Client: I'd like to understand what makes a small two-helix protein a better binder for the ubiquitin-conjugating enzyme E2 G2. Which surface of the enzyme does it cover? The sequences come first.
Target sequence: MAGSALRRLMAEYKQLTLDPPEGIVAGPISEDNFFEWEALIAGPEGTCFEGGVFPARLIFPTDYPLSPPKMKFTCDMFHPNIFADGRVCISILHAPGDDPMGYELSAERWSPVQSVEKILLSVVSMLAEPNDESGANVDAAIMWREQRDEFNAIARRLVRKTLGLPA
Starting binder sequence: NKKEKEEFISNAEDAVDEFSRLIEKNIKLDSDDDDDDDDDEEEAKKAIKKAKRIILRFLLKNIKIFEKLQ

Predicted complex (target, then binder):
Amino acid sequence: MAGSALRRLMAEYKQLTLDPPEGIVAGPISEDNFFEWEALIAGPEGTCFEGGVFPARLIFPTDYPLSPPKMKFTCDMFHPNIFADGRVCISILHAPGDDPMGYELSAERWSPVQSVEKILLSVVSMLAEPNDESGANVDAAIMWREQRDEFNAIARRLVRKTLGLPA
Amino acid sequence: NKKEKEEFISNAEDAVDEFSRLIEKNIKLDSDDDDDDDDDEEEAKKAIKKAKRIILRFLLKNIKIFEKLQ
């Protein structure tokens, strides 16, 4: 039996704050609106994103957890699975019938047993290992495959930008 | 309850330390040139200070939200 979306989000928030994953901080933007969250994601160690502090927003539907949230980075990003406007495109953010191009046939999709924590861990995994077959940013996907040094240079400039350093 | 609030605060301090560690590691890599002057050290301190401020502002907001749930 599904509880209310608010009850579920409050429970997930409590779990995330009492047992946080490494490099992830997330929670509602205010006590009056649990349907919009802010997250800070550390760039994964050993990658070109290392050292960056990447802010993002999650917007939850009123029927959560039946439907997934939408997620958007609020900083500049250059990544195959992130649209130019920051919207994140990974399989866990899509219900099974919401992938007409079949990009995510073998990848885990949204279901009510997923969680905000699993979404955020999937995003960290995406940053470390881009899925270049899912082209939210075609230029980034091509560059990741064919011009890795230039990709890394762009990523490192964006990392510095999140820290307020000159690019 | 009070024990959960204390655990939250401890986790928040750990998060600040972890983000700071990752940022320090990255800044040292970006500062790797033949120029060993104070400008490189000052740039690193400035970046770490800004990153800590961002993280602390986020966490202080979350402390207030967590208290409301208690």

Consultant: It covers a continuous face built from three parts of the target. One is the first helix, with Met10, Tyr13, Lys14, Thr17 and Leu18. The next is a patch of strand, with Val25, Ala26, Glu38, Leu40, Ala42 and Val53. The third is the C-terminal end, with Arg156, Arg160, Leu163 and Leu165. Oily side chains fill much of this face. Acidic ones (Glu22, Glu31, Glu45, Glu50) and basic ones (Arg156, Arg160) are scattered around them. The binder's two helices are joined by a long acidic stretch. Everything here is computed: a model predicts the structures, and its scoring of the interface gives every effect on binding, so nothing has been measured.

Client: I would appreciate it if you could let me know whether the E7D and A51I substitutions tend to improve or spoil binding to the target. Residue 7 is in the binder's first helix, residue 51 in its second.

Consultant: They seem to do neither; predicted binding is about the same, so the starting design remains the best design so far. The model finds no placement of that design it can trust, so there are no old contacts to compare. In the candidate, the binder's Asp7 only grazes the target's Leu18, while Ile51 rests against Leu163. That extra oily contact may simply be too little to matter.

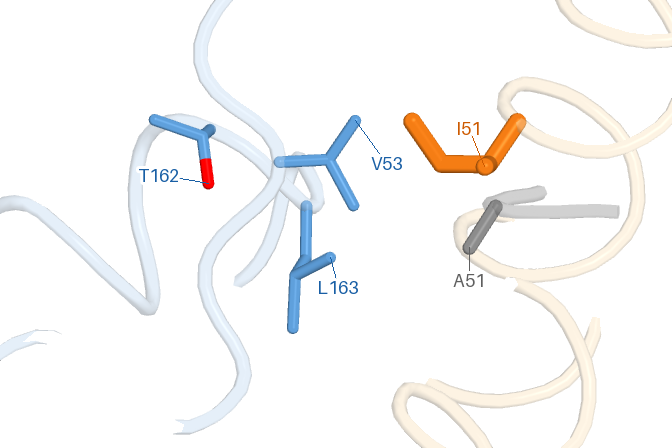
Close-up of A51I beside the target's Val53, Thr162 and Leu163, with the old side chain gray, the new one orange and the target's residues blue. Only one of the repeated predictions is pictured each time, with dashes for its possible hydrogen bonds; the text goes by what most predictions agree on, which may be fewer bonds.

Client: Is the N11Y, F58V and L69Y combination an upgrade? It adds a ring at 11 and 69 and removes one at 58.

Consultant: No, more of a sidegrade by prediction, and the starting design stays. Neither version settles into a reliable position on the target, so the contacts cannot explain the result or separate the three swaps.

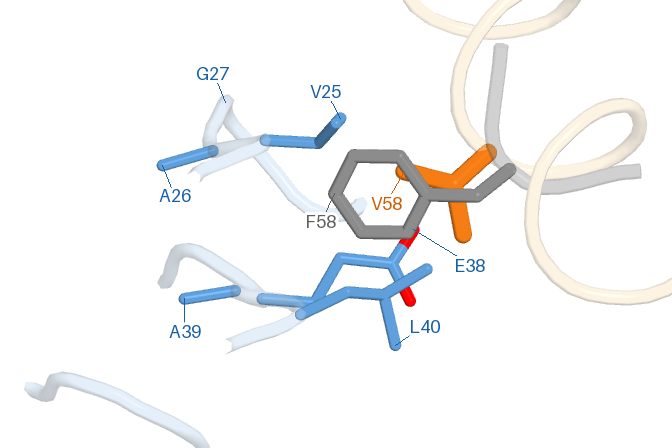
Close-up of F58V near the target's Val25, Ala26, Gly27, Glu38, Ala39 and Leu40.

Client: Would K25R, D30E and E43K likely compromise the hold of the binder on the target? The first two keep their charge; the third reverses it.

Consultant: Unlikely; the predicted hold stays about the same, and none of the three is carried forward. Arg25 forms salt bridges with the target's Glu45 and Glu50, Glu30 lies along Arg160, and Lys43 just brushes Pro166. The starting design offers no dependable contacts for comparison, so why these add up to no gain is unclear.

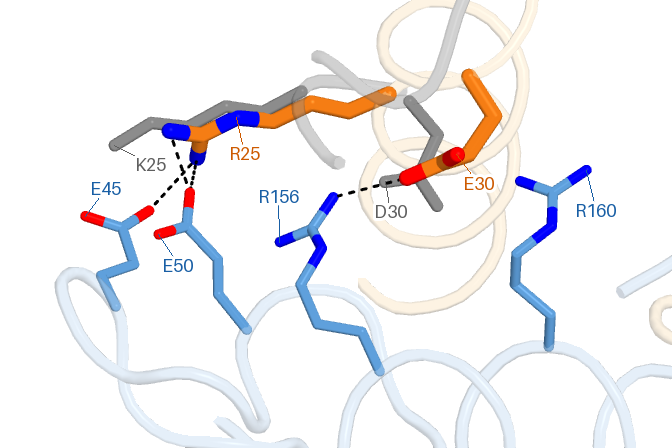
Close-up of K25R and D30E near the target's Glu45, Glu50, Arg156 and Arg160.

Client: Do F19P, in the first helix, and A51G, in the second, tend to improve or spoil binding?

Consultant: They tend to spoil it: the candidate is predicted to be plainly worse, and the starting design stands. No contact can be read with confidence before or after. Both swaps shed side-chain bulk, including an aromatic ring at 19, which may contribute.

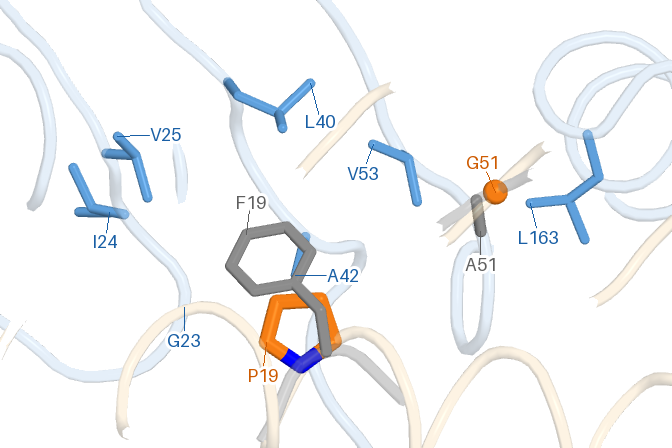
Close-up of F19P and A51G near the target's Gly23, Ile24, Val25, Leu40, Ala42, Val53 and Leu163.

Client: Is K25G with F58G and K68A an upgrade? All three cut a large side chain down to almost nothing.

Consultant: No, a downgrade, and a clear one in the predictions; the starting design is kept. The binder still has no trustworthy position. The candidate gives up two positive charges and an aromatic ring, a plausible reason for the drop, though the swaps cannot be told apart.

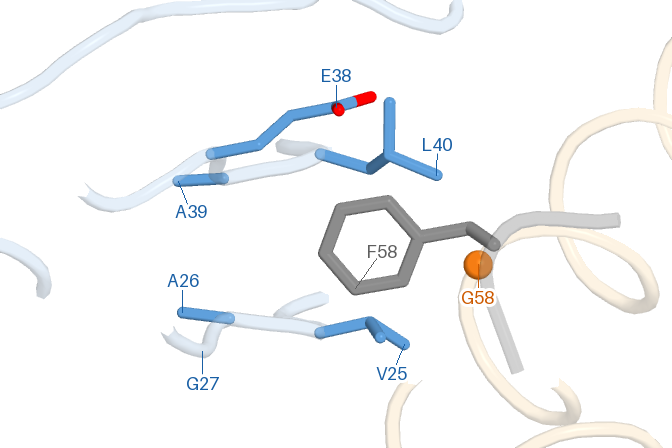
Close-up of F58G near the target's Val25, Ala26, Gly27, Glu38, Ala39 and Leu40.

Client: Would I65V and K68R, both late in the second helix, likely compromise the hold?

Consultant: Yes, likely compromising it: the prediction is worse, so neither swap is kept. Both are conservative, one oily side chain for another and one positive charge for another. With no reliable contacts on either side, the result goes unexplained.

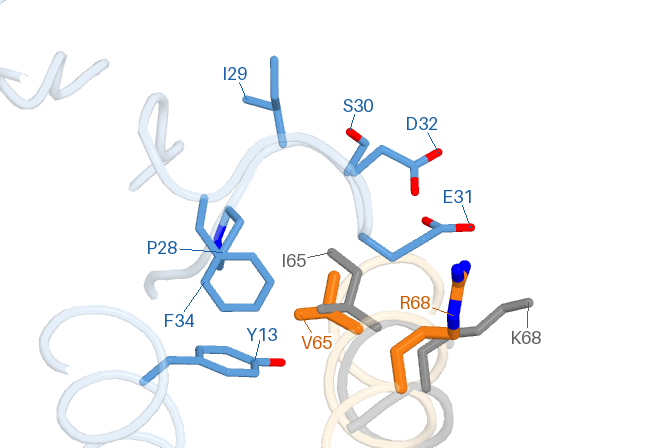
Close-up of I65V and K68R near the target's Tyr13, Pro28, Ile29, Ser30, Glu31, Asp32 and Phe34.

Client: What about R21W, F58W and I65N: do they tend to improve or spoil binding?

Consultant: They tend to spoil it, with the candidate predicted worse and the starting design still in place. Arg21 loses its charge, Phe58 becomes a bulkier aromatic, and Ile65 turns polar. Any of these could matter, but the model again shows no firm contacts to decide between them.

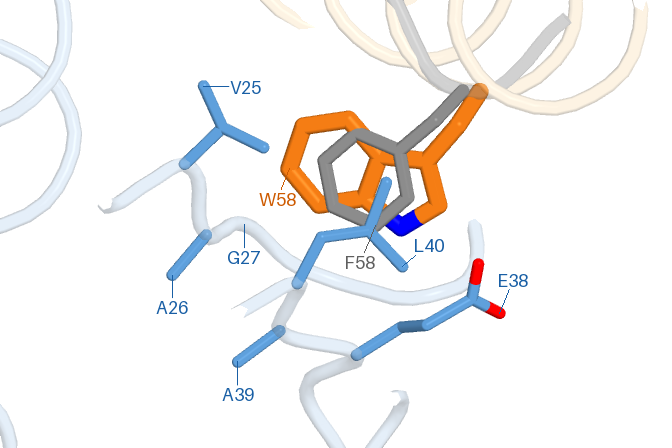
Close-up of F58W near the target's Val25, Ala26, Gly27, Glu38, Ala39 and Leu40.

Client: Is A15I with K50H an upgrade? One enlarges an oily residue in the first helix, the other replaces a lysine in the second.

Consultant: Yes, an upgrade, and a very large one by prediction. Both swaps are carried forward, and this becomes the best design so far. The binder now has a readable position: Ile15 sits against the target's Pro20 and Val25, and His50 against Leu163 and Gly164. The larger oily side chain at 15 probably suits its oily neighbours, but the pair arrived together, so neither swap can claim the gain.

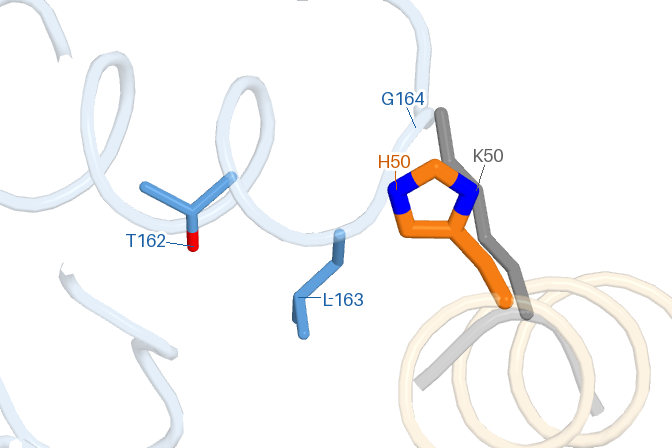
Close-up of K50H near the target's Thr162, Leu163 and Gly164.

Client: Would I27V and F66M likely compromise the hold? Both replace one oily side chain with another.

Consultant: Yes, severely, according to the prediction; the design with Ile15 and His50 stays in front. Before the swaps, Phe66 lies against the target's Thr17 and Leu18, while Ile27 only skims Leu165. Afterwards the model loses its reliable placement altogether. Losing the aromatic ring at 66 is the likelier cause, given how little Ile27 touches, but the two are not separated.

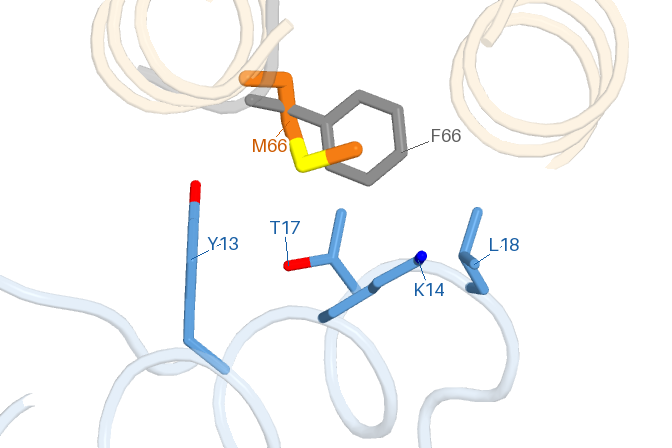
Close-up of F66M near the target's Tyr13, Lys14, Thr17 and Leu18.

Client: Do L22R, D30E and L69V together tend to improve or spoil binding?

Consultant: They tend to improve it. The predicted gain is clear, and all three join the best design so far. Leu22 leans only on the target's Glu45; Arg22 covers Ala42 as well, and its side chain hydrogen-bonds to the backbone of Gly43. Asp30 has no lasting contact, whereas Glu30 forms a salt bridge with Arg156. Val69 keeps Leu69's neighbours, Met10, Tyr13 and Phe34, and adds Lys14, including a hydrogen bond from its own backbone. Elsewhere, Phe19 gains Leu40 and Ile15 loses Pro20. Better-matched charges may explain the gain, though the swaps share the credit.

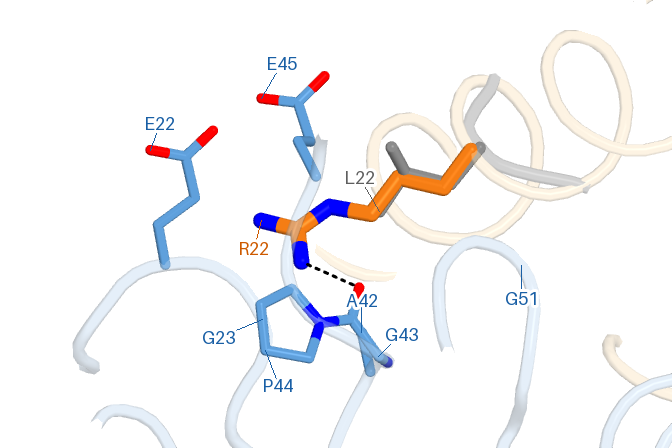
Close-up of L22R near the target's Glu22, Gly23, Ala42, Gly43, Pro44, Glu45 and Gly51.

Client: Is I23A with A47G an upgrade? Both make the side chain smaller.

Consultant: No, more of a sidegrade: predicted binding barely moves, and the best design so far is unchanged. Ile23 touches the target's Gly51 and Leu163; Ala23 keeps only Leu163. Ala47 rests on Leu163 and Leu165, which Gly47 scarcely reaches. Val69 also loses Lys14. In return, Glu4 gains a salt bridge with Lys14 and Ile55 reaches Leu40, which may offset the losses.

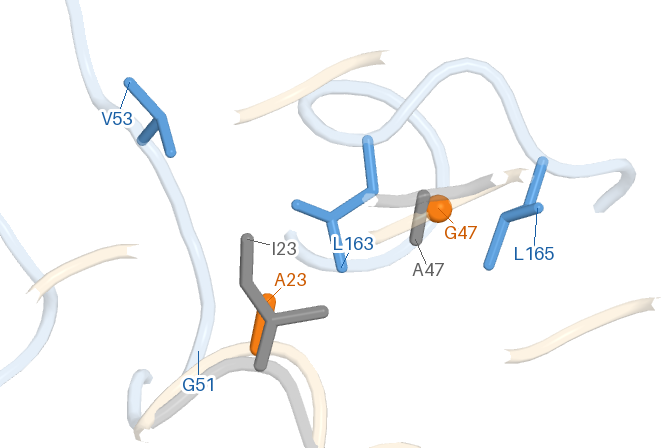
Close-up of I23A and A47G near the target's Gly51, Val53, Leu163 and Leu165.

Client: Would I23N, with I54M in the second helix, likely compromise the hold?

Consultant: Yes, and heavily, in the model's estimate; neither swap is kept. Asn23 hardly meets Gly51 and Leu163, where Ile23 sat firmly, and Met54 trades Leu40 for Val53. Phe19 loses Leu40, Asn26 its hydrogen bond to the backbone of Glu50, and Glu30 its contact with Arg156. New contacts to Lys14 from Glu4 and Phe66 do not make up for this. A polar side chain facing oily Leu163 is a reasonable suspect.

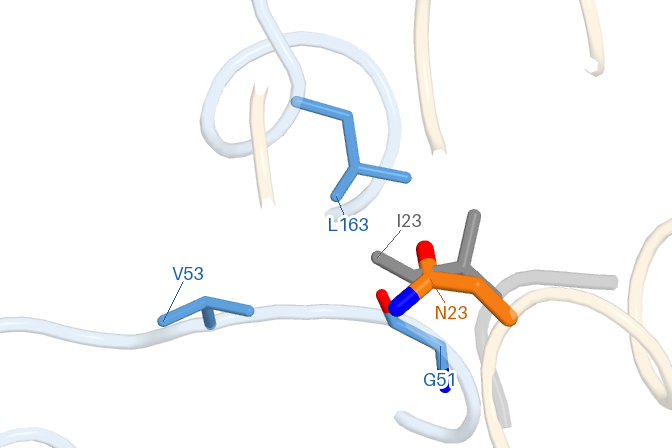
Close-up of I23N near the target's Gly51, Val53 and Leu163.

Client: Do I15M and E43F tend to improve or spoil binding?

Consultant: They tend to spoil it, by a wide margin in the predictions, so Ile15 and Glu43 remain. Met15 actually touches more of the target than Ile15 did, adding Pro20, Gly23 and Ile24 to Val25. Glu43, however, has a salt bridge with Arg160 and rests on Leu165, and Phe43 barely meets either. Glu30 also loses Arg156, and Val69 loses Lys14. The missing negative charge at 43 is the probable reason, though the swaps came as a pair.

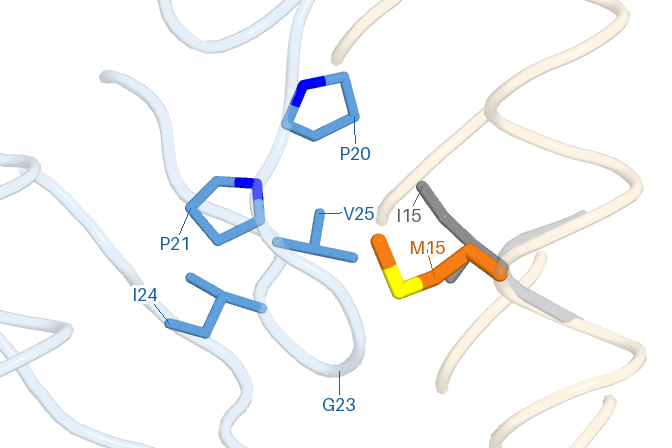
Close-up of I15M near the target's Pro20, Pro21, Gly23, Ile24 and Val25.

Client: Is E7R with I23A an upgrade? The first reverses a charge; the second shortens an oily side chain, this time with Ala47 left alone.

Consultant: Yes, an upgrade, predicted to be clearly better, and both swaps are carried into the best design so far. Glu7 already lies against the target's Leu18; Arg7 keeps that contact and adds a side-chain hydrogen bond to Leu18's backbone. Ala23 gives up Gly51 but holds Leu163. Arg22 gains a salt bridge with Glu22 and Ile27 reaches Leu165, while Phe19 loses Leu40 and Glu43 loses Leu165. The new polar contact at 7 may help, but the swaps are not isolated.

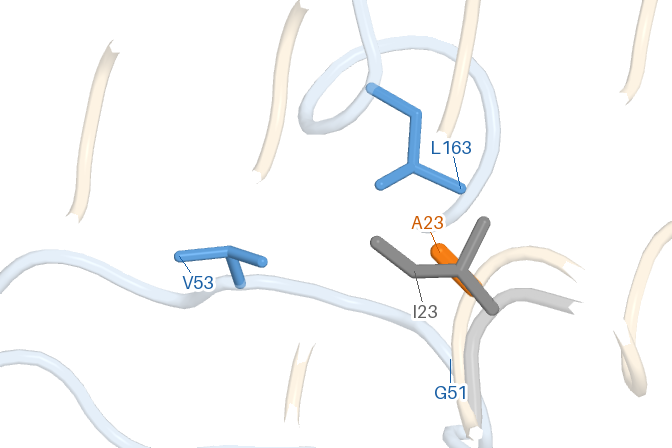
Close-up of I23A near the target's Gly51, Val53 and Leu163.

Client: Would A51N, F58H and K61R, all in the second helix, likely compromise the hold?

Consultant: Yes, the predicted hold is far weaker, and all three are dropped. His58 touches the same residues as Phe58: Val25, Ala26, Glu38 and Leu40. Arg61 keeps Lys61's place on Ile29 and its salt bridge with Glu38. Asn51, like Ala51, has only light contacts. Nearby, Asn62 loses its side-chain hydrogen bond to Tyr13. A more polar ring on an oily patch may be part of the problem, but the contacts do not settle it.

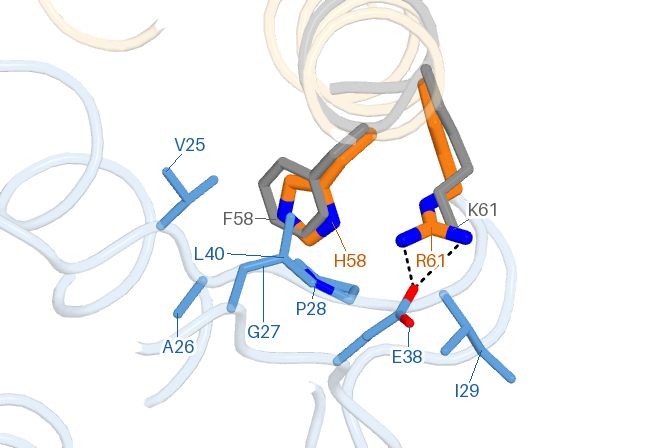
Close-up of F58H and K61R near the target's Val25, Ala26, Gly27, Pro28, Ile29, Glu38 and Leu40.

Client: Do R22Q, E30S and K68H tend to improve or spoil binding? Each replaces a charged residue.

Consultant: They tend to spoil it, with a very large predicted loss, so the charged residues stay. Arg22 has a salt bridge with Glu22 and a hydrogen bond to Gly43's backbone; Gln22 has only faint contacts. Ser30 loses the salt bridge with Arg156. His68 still rests on Glu31, but without Lys68's salt bridge. Ala23 also slips off Leu163. Losing three charge pairings at once is the likely reason, with no way to rank them.

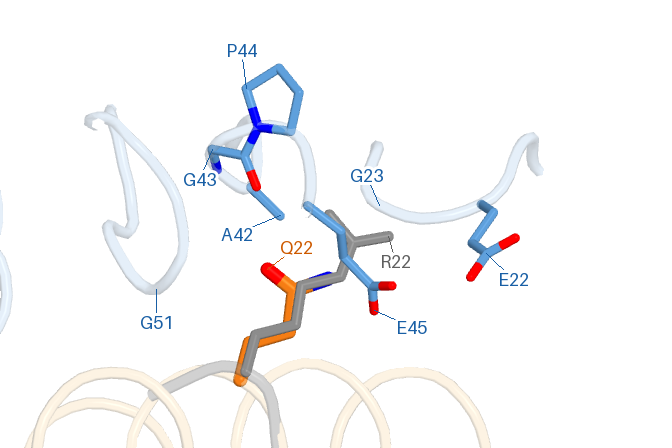
Close-up of R22Q near the target's Glu22, Gly23, Ala42, Gly43, Pro44, Glu45 and Gly51.

Client: Is F58L with N62V an upgrade? Both positions end up oily.

Consultant: No, a downgrade, and by prediction a severe one; Phe58 and Asn62 remain. Leu58 keeps Val25, Glu38 and Leu40 but loses Ala26. Val62 retains the hydrogen bond from its backbone to Tyr13 and adds Thr17, yet the one from Asn62's side chain is gone. Leu59 gains Val25 and Phe66 gains Lys14, without rescuing the candidate. The lost ring and the lost polar side chain are both plausible causes.

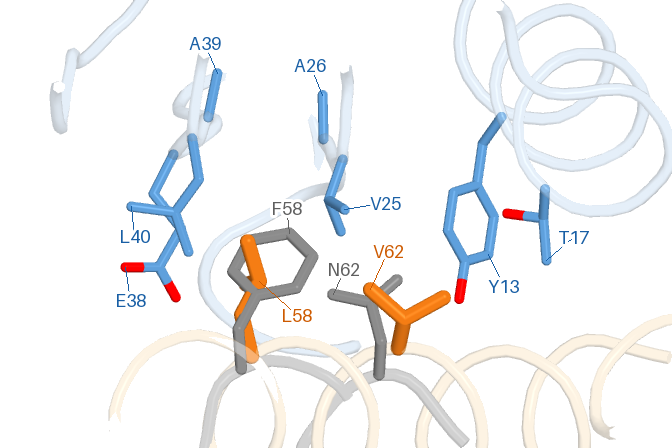
Close-up of F58L and N62V near the target's Tyr13, Thr17, Val25, Ala26, Glu38, Ala39 and Leu40.

Client: Would R7E, E43R and K68R likely compromise the hold? Two reverse a charge and one preserves it.

Consultant: Yes, likely compromising it: the candidate is predicted to be plainly worse, and none of the three is adopted. Glu7 still lies on Leu18 but lacks Arg7's hydrogen bond. Arg43 puts a positive charge near the target's Arg160, where Glu43 made a salt bridge. Arg68 stays on Glu31 without the salt bridge. Asn26 also loses its packing on Glu50, while Ile15 gains Pro20 and Glu30 gains a salt bridge with Arg160. Repulsion at 43 probably contributes.

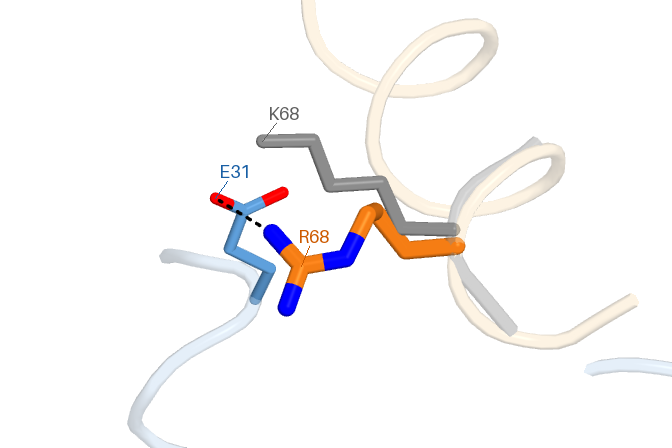
Close-up of K68R near the target's Glu31.

Client: Which design comes out best overall?

Consultant: The one carrying E7R, A15I, L22R, I23A, D30E, K50H and L69V. It is predicted to be far better than the starting design, with an interface the model places confidently, though whether it really binds is unknown.
Best design sequence: NKKEKERFISNAEDIVDEFSRRAEKNIKLESDDDDDDDDDEEEAKKAIKHAKRIILRFLLKNIKIFEKVQ

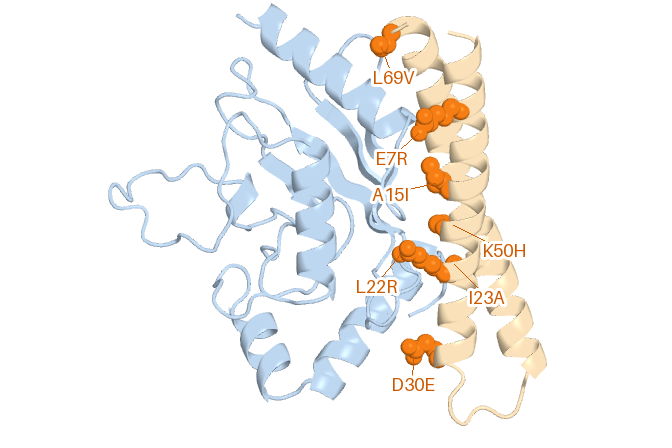
The whole final complex, with the target pale blue, the binder pale orange, and the side chains that differ from the start shown as orange spheres.

Client: So what does this target want from a binder?

Consultant: The predictions favor an oily core ringed by matched charges. At the core, they favor Phe58 over Val25, Ala26 and Leu40: no replacement there helped, and His and Leu both came with severe losses. Phe66 belongs against Thr17 and Leu18, and Ile15 against Val25. Near Leu163, a small oily residue such as Ala23 is acceptable, while Asn23 appeared in a much weaker candidate.

Around the core, they favor Arg22 near Glu22 and Gly43, Lys68 near Glu31, and acids at 30 and 43 facing Arg156 and Arg160. Arg7 suits the backbone of Leu18, and Asn62 suits Tyr13.

What to avoid is polar side chains on the oily patches, positive charge beside Arg160, and trading away a salt bridge for neutral bulk. Nor is touching more of the target enough, as Met15 shows. Since these swaps were always tried in company, each is a lean rather than a proven rule.